# Fitting a minibinder to a charged and oily surface

How do we bind a surface that is oily in one place and highly charged right beside it? Burying nonpolar side chains is generally favorable, but a charged group gives up water reluctantly, even for an opposite charge. Our target, a DUF3861 domain-containing protein, posed this problem with methionines, a proline and a phenylalanine set among lysines, arginines and occasional glutamates.

Here is the target: MPPKTRKENCYRITIEDVNSEQDTGKTLQFEFQDREDLFKIVENLKQGSGLEESLATKVGVALRLLGPVMMANRKHALFVDFMPHFKAFMHNLKSTVKNAVKDK

We began with this 88-residue minibinder: MKKKFKKYKKLYEKAVDDAFDLLKEQGIDDPDSLDDLVMYLDFRPDEFLDYLEKKGDLSDEQIEIVDDNYDDFLEYAEEVVEAKKKQQ

Every structure and change in binding described here was computed, and none was measured. A script chose the substitutions, making each mutant from the best design so far, which I will call the reference. Substitutions always refer to the binder.

## The charged loops and neighboring helices

With p.Asp68Val, binding was expected to stay level with the reference, our starting design. Asp68, in the binder's fourth helix, had formed a salt bridge with target Lys7, whereas valine found no lasting partner. That ion pair apparently added little, and the reference stood.

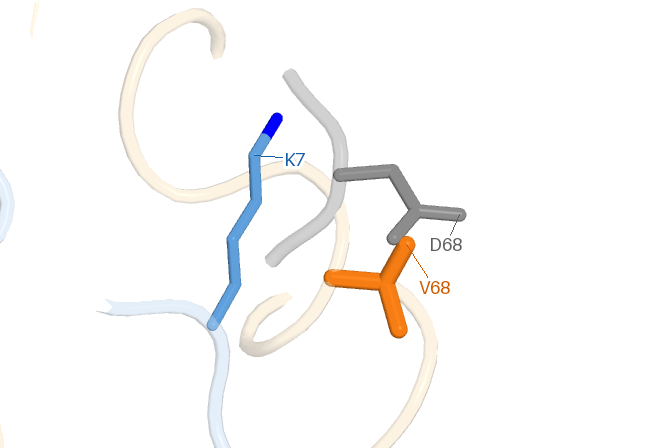
The p.Asp68Val substitution beside target Lys7, with the old side chain in gray, the new one in orange and the target in blue. These views use one predicted model apiece and draw its polar contacts as dashes; a bond that most other predictions lack is treated as absent in the text.

In the model, p.Leu49Lys left the binder no better or worse at binding. Leucine in the binder's third helix had rested against target Arg6. Lysine only grazed that similarly charged residue, and binder Asp46 also lost its packing there. Neither contact seemed essential, and leucine stayed.

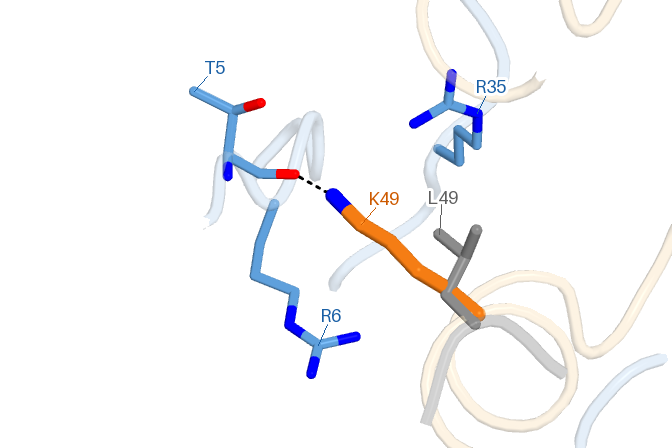
The p.Leu49Lys substitution with target Thr5, Arg6 and Arg35.

For predicted binding, p.Asp42Ile was inconsequential. Asp42, in the binder's second helix, had formed salt bridges with target Arg64 and Lys94, but also sat near the target's negative Glu36. Isoleucine kept a backbone hydrogen bond to Arg64 and leaned against Lys94. Removing attraction and repulsion together may have been an even trade, and we kept the reference.

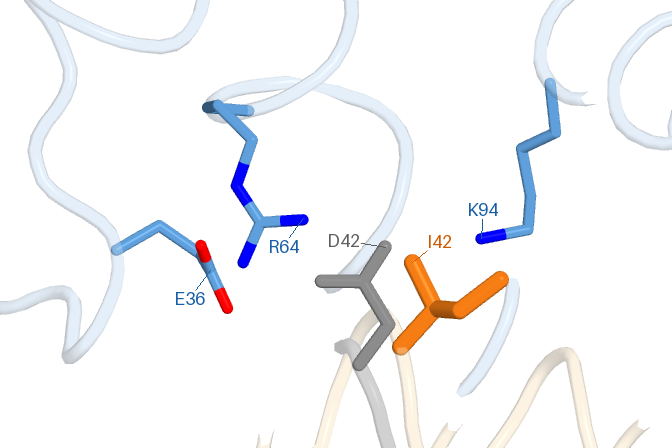
The p.Asp42Ile substitution among target Glu36, Arg64 and Lys94.

The p.Ile28Glu mutant was modelled to engage the target as strongly as the reference did. This binder loop position exchanged packing against target Arg74 for salt bridges with Arg74 and Lys75, while binder Asp36 stopped packing against target Lys87. Perhaps the new pairs only repaid the cost of shedding water and losing that packing. The substitution was not retained.

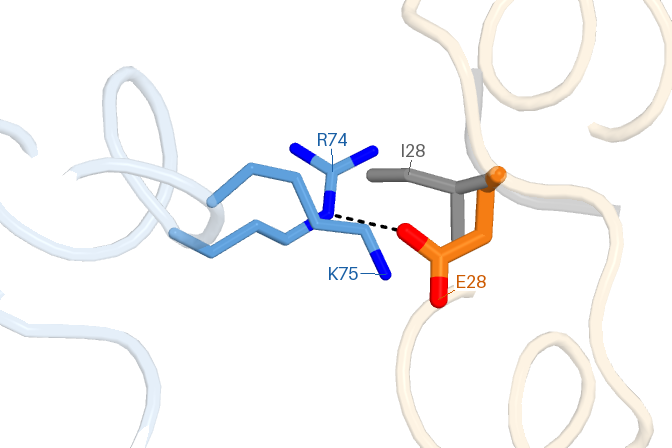
The p.Ile28Glu substitution near target Arg74 and Lys75, with the old binder overlaid on the new pose.

The p.Asp42Ala mutant was predicted to bind as well as the reference. Alanine gave up both salt bridges and merely brushed target Arg64, and binder Asp36 again lost its packing on target Lys87. As with isoleucine, relief from target Glu36 may have offset the losses. Aspartate remained.

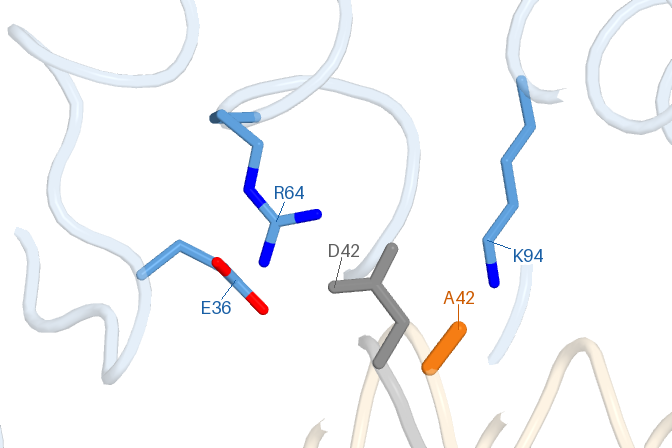
The p.Asp42Ala substitution with target Glu36, Arg64 and Lys94.

When p.Glu53Ala was assessed, its computed binding matched the reference. The binder's third helix lost a salt bridge to target Arg6, and alanine offered no steady replacement, although binder Asp35 gained contact with target Lys87. This ion pair also looked dispensable, and we stayed with the starting design.

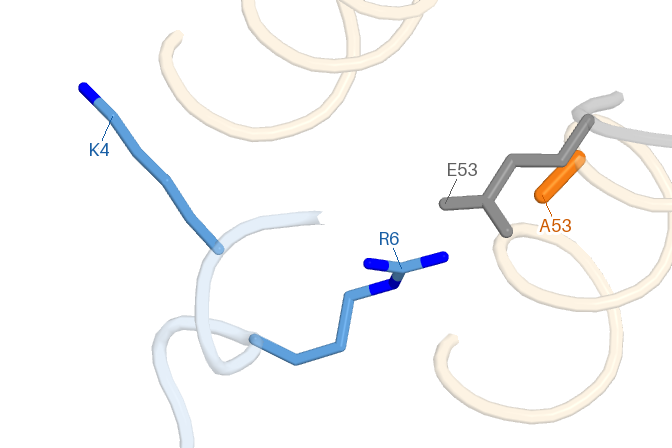
The p.Glu53Ala substitution beside target Lys4 and Arg6.

## The target's helical face

With p.Met39Ile, binding was expected to hold steady. Methionine in the binder's second helix had nestled against target Met71, Phe86 and Lys87. Branched isoleucine kept Met71 and Lys87 but reached Met90 in place of Phe86. Either nonpolar shape seemed to suit this patch, and methionine stayed.

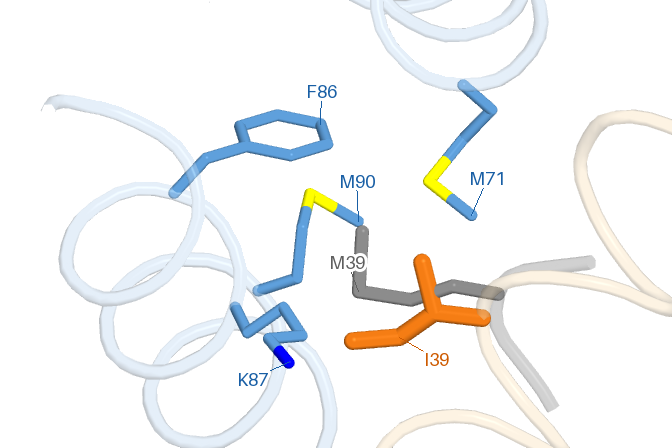
The p.Met39Ile substitution with target Met71, Phe86, Lys87 and Met90.

In the model, p.Tyr40Leu together with p.Glu78Tyr left the binder better at binding. In the binder's second helix, Tyr40 had lain against target Met71, which leucine scarcely reached. In its fourth helix, Glu78 had paired with target Lys94, whereas tyrosine lay against both Lys94 and Lys98. Binder Asp35 also gained contact with target Lys87.

Remember that lysine carries its charge on a hydrocarbon stalk, which an aromatic ring can cover. That could explain the gain, but neither substitution was tested alone. Both entered the new reference.

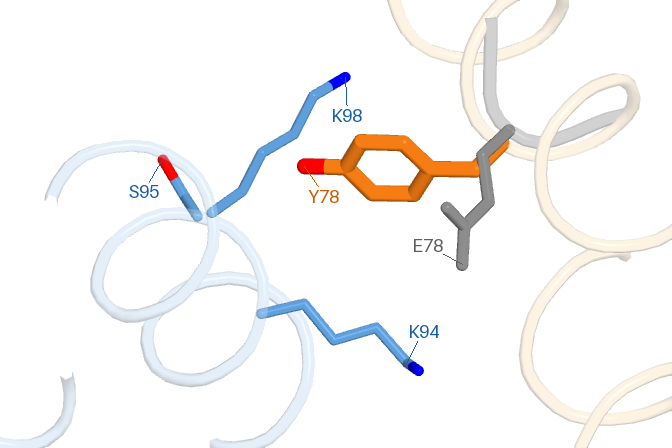
The p.Glu78Tyr substitution with target Lys94, Ser95 and Lys98.

For predicted binding, p.Asp42Asn was harmful. Neutral asparagine lost the salt bridges to target Arg64 and Lys94, and the backbone hydrogen bond moved from Arg64 to Lys94, against which it also packed. Elsewhere, binder Val38 left target Lys94, and binder Lys85 lost its hydrogen bond to target His91.

Lost charge alone is a poor explanation, since isoleucine and alanine had been tolerated, albeit in the earlier reference. The wider rearrangement may have mattered more. We kept aspartate.

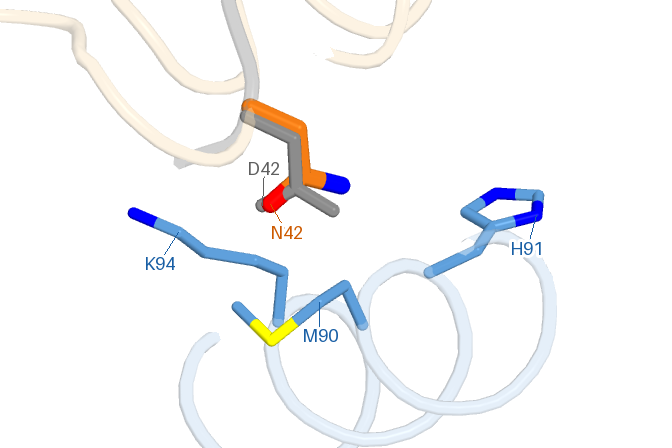
The p.Asp42Asn substitution near target Met90, His91 and Lys94, with the old binder overlaid on the new pose.

The mutant carrying p.Gln26Lys and p.Arg44His was modelled to engage the target as strongly as the reference did. Position 26, in the binder's first helix, lost a backbone hydrogen bond to target Lys75. Binder Arg44, in a loop, had covered target Met71 and Ala72. Histidine instead covered Pro68 and Met71 and hydrogen-bonded to the Pro68 backbone. Binder Asp32 also gained a backbone hydrogen bond to target Lys87. Gains and losses may have balanced, and neither substitution went forward.

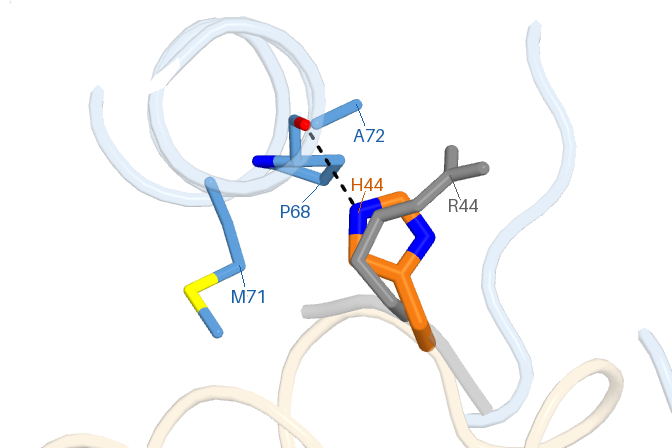
The p.Arg44His substitution with target Pro68, Met71 and Ala72.

## The N-terminal loop and the nonpolar patch

The p.Leu49Tyr mutant was predicted to bind more tightly than the reference. Leucine had touched target Arg6 and Arg35 in this background, while tyrosine settled against Arg6 alone. Binder Asp67 gained packing on Arg6 and a hydrogen bond to the backbone of target Lys7, and binder Glu82 paired with target Lys98. Salt bridges from binder Asp42 to target Arg64 and from binder Asp50 to Arg6 disappeared, as did a like-charge approach between binder Asp46 and target Glu8.

An aromatic ring can interact favorably with arginine's flat, positive end, which may be why tyrosine helped where lysine had not. This mutant became the reference.

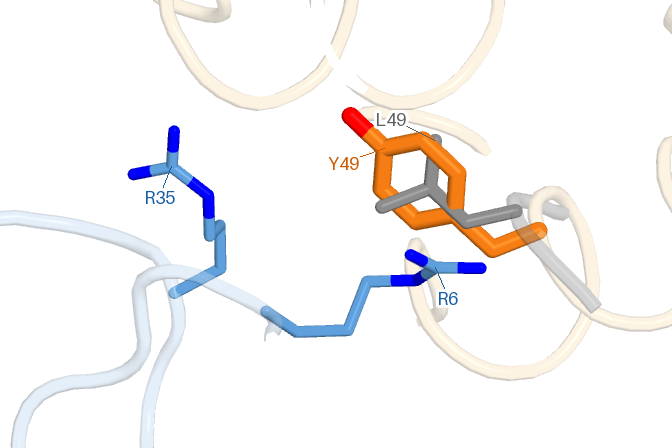
The p.Leu49Tyr substitution beside target Arg6 and Arg35.

On assessment, p.Phe43Met fell far below the reference in predicted binding. Phe43, in the binder's second helix, had fitted among target Arg64, Gly67, Pro68, Met71, Phe86 and Met90. Methionine no longer reached Arg64 or Phe86. Polar contacts shuffled elsewhere, including the loss of a hydrogen bond from binder Tyr78 to target Lys94. Being nonpolar was apparently insufficient: a broad, rigid ring probably filled this space better than a flexible chain. Phenylalanine stayed.

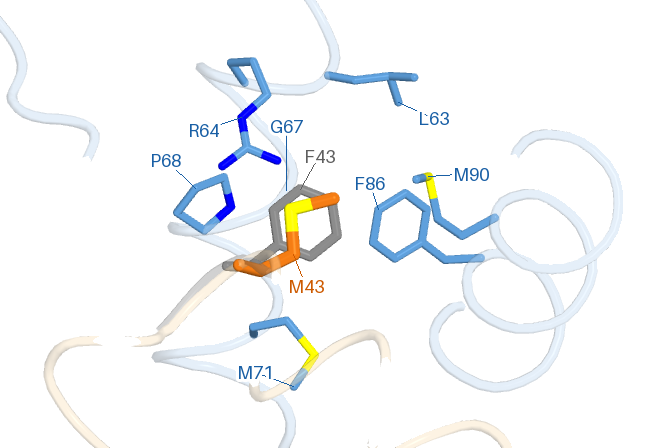
The p.Phe43Met substitution among target Leu63, Arg64, Gly67, Pro68, Met71, Phe86 and Met90.

With p.Glu53Asp, binding was expected to remain level with the reference. The shorter acid still paired with target Arg6, while contacts along the target's helices came and went. This agreed with the earlier tolerance of alanine here, and the reference was unchanged.

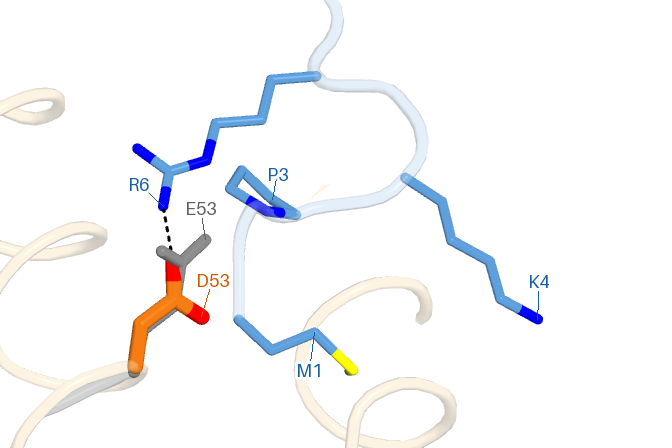
The p.Glu53Asp substitution with target Met1, Pro3, Lys4 and Arg6.

In the model, p.Arg44Gly with p.Glu53Ser left the binder far worse at binding. Glycine lost target Ala72 and hardly met Met71, while serine gave up the salt bridge to target Arg6. Binder Asp67 also lost hydrogen bonds to target Lys7 and Arg35, and binder Val38 parted from target Lys94.

Because alanine had been tolerated at binder position 53, I suspect the glycine, which removed packing that histidine had partly preserved and may have loosened the loop. It was never tested alone, however. Both substitutions were discarded.

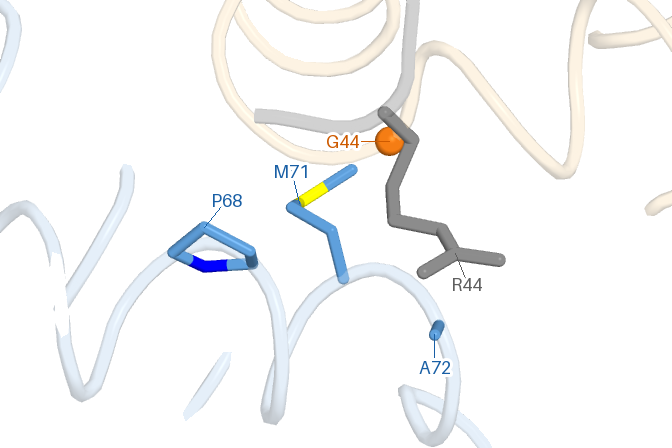
The p.Arg44Gly substitution beside target Pro68, Met71 and Ala72.

## Acids and bases in the target's loops

For predicted binding, p.Leu74Lys was beneficial. Leucine in the binder's fourth helix had only skimmed target Glu36, whereas lysine formed a salt bridge with it. Binder Asp50 regained its pairing with target Arg6, although binder Gln26, Arg44 and Glu82 lost contacts with target Lys75, Pro68 and Lys98, respectively.

Why might this ion pair have mattered when others did not? Target Glu36 faced the binder's acidic Asp42 and Asp71, so a positive charge plausibly eased a crowd of negative ones. This mutant became the reference.

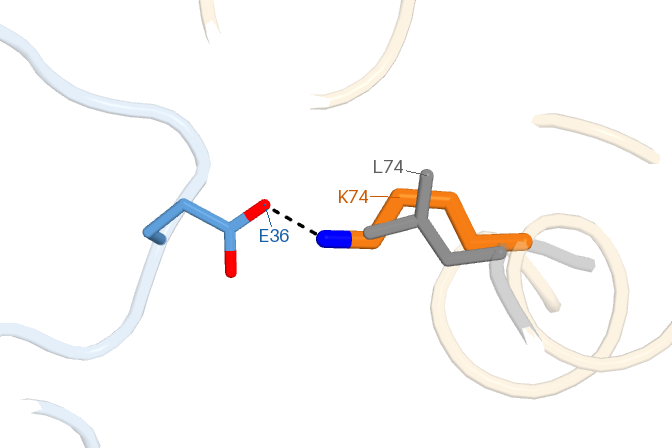
The p.Leu74Lys substitution with target Glu36.

The p.Asp46Lys mutant was modelled to engage the target less strongly than the reference did. Aspartate in the binder's third helix had glancing contact with target Arg6, and lysine only grazed target Glu8, forming no salt bridge. Binder Tyr70 gained a hydrogen bond to target Glu36, but binder Asp67 lost its bond to the backbone of target Lys7. Positive charge may have been unwelcome beside this largely basic loop. We kept aspartate.

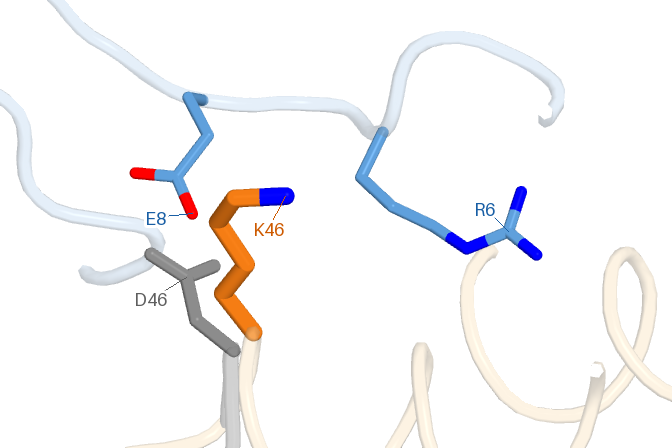
The p.Asp46Lys substitution near target Arg6 and Glu8.

The p.Glu64Gln mutant was predicted to bind as well as the reference. Glutamate in the binder's fourth helix had no stable target partner, and glutamine only brushed target Lys4 and Thr5. There seemed little to gain or lose, and the reference stood.

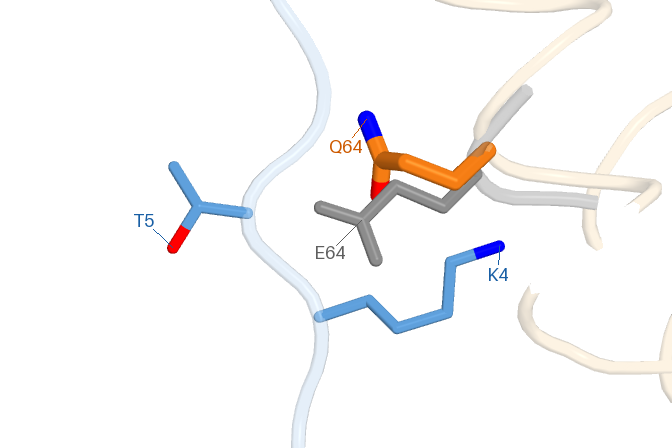
The p.Glu64Gln substitution beside target Lys4 and Thr5.

Assessed together, p.Glu47Val and p.Tyr49Leu underperformed the reference in computed binding. Both lay in the binder's third helix. Valine removed a salt bridge to target Arg74, while leucine still touched target Arg6, without an aromatic face. Binder Arg44 shifted from target Ala72 to Pro68. Binder Glu64 and Asp67 gained salt bridges to target Lys7, but Asp67 lost its hydrogen bond to that residue's backbone. The result fitted the earlier preference for tyrosine, though the lost glutamate could also have contributed. Neither substitution was kept.

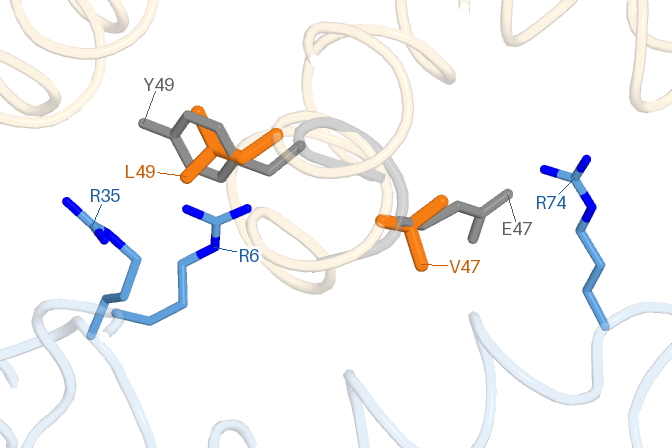
The p.Tyr49Leu and p.Glu47Val substitutions with target Arg6, Arg35 and Arg74.

## The whole interface

The best design carried p.Tyr40Leu, p.Leu49Tyr, p.Leu74Lys and p.Glu78Tyr. It was predicted to bind far better than the starting design, and its interface was modelled with confidence.

Here is its sequence: MKKKFKKYKKLYEKAVDDAFDLLKEQGIDDPDSLDDLVMLLDFRPDEFYDYLEKKGDLSDEQIEIVDDNYDDFKEYAYEVVEAKKKQQ

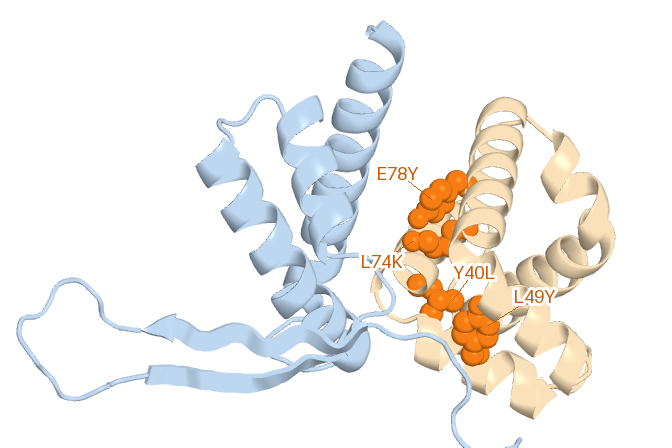
The final complex, with the target in pale blue, the binder in pale orange and side chains changed from the start as orange spheres.

So what does this target want? The predictions favor an aromatic ring at binder position 43, seated in the patch around target Met71, Phe86 and Met90. Beside it, they suggest a nonpolar side chain at binder position 39 and one at 44 substantial enough to cover Met71. Farther out, they favor binder Tyr49 against target Arg6, binder Lys74 opposite target Glu36 and, as a pair, binder Leu40 and Tyr78, with the ring along target Lys94.

They argue against methionine at binder position 43, asparagine at 42 and lysine at 46, and against combining Gly44 with Ser53 or Val47 with Leu49. Several salt bridges came or went with little predicted effect, so look at a charge's neighbors before counting on it to help.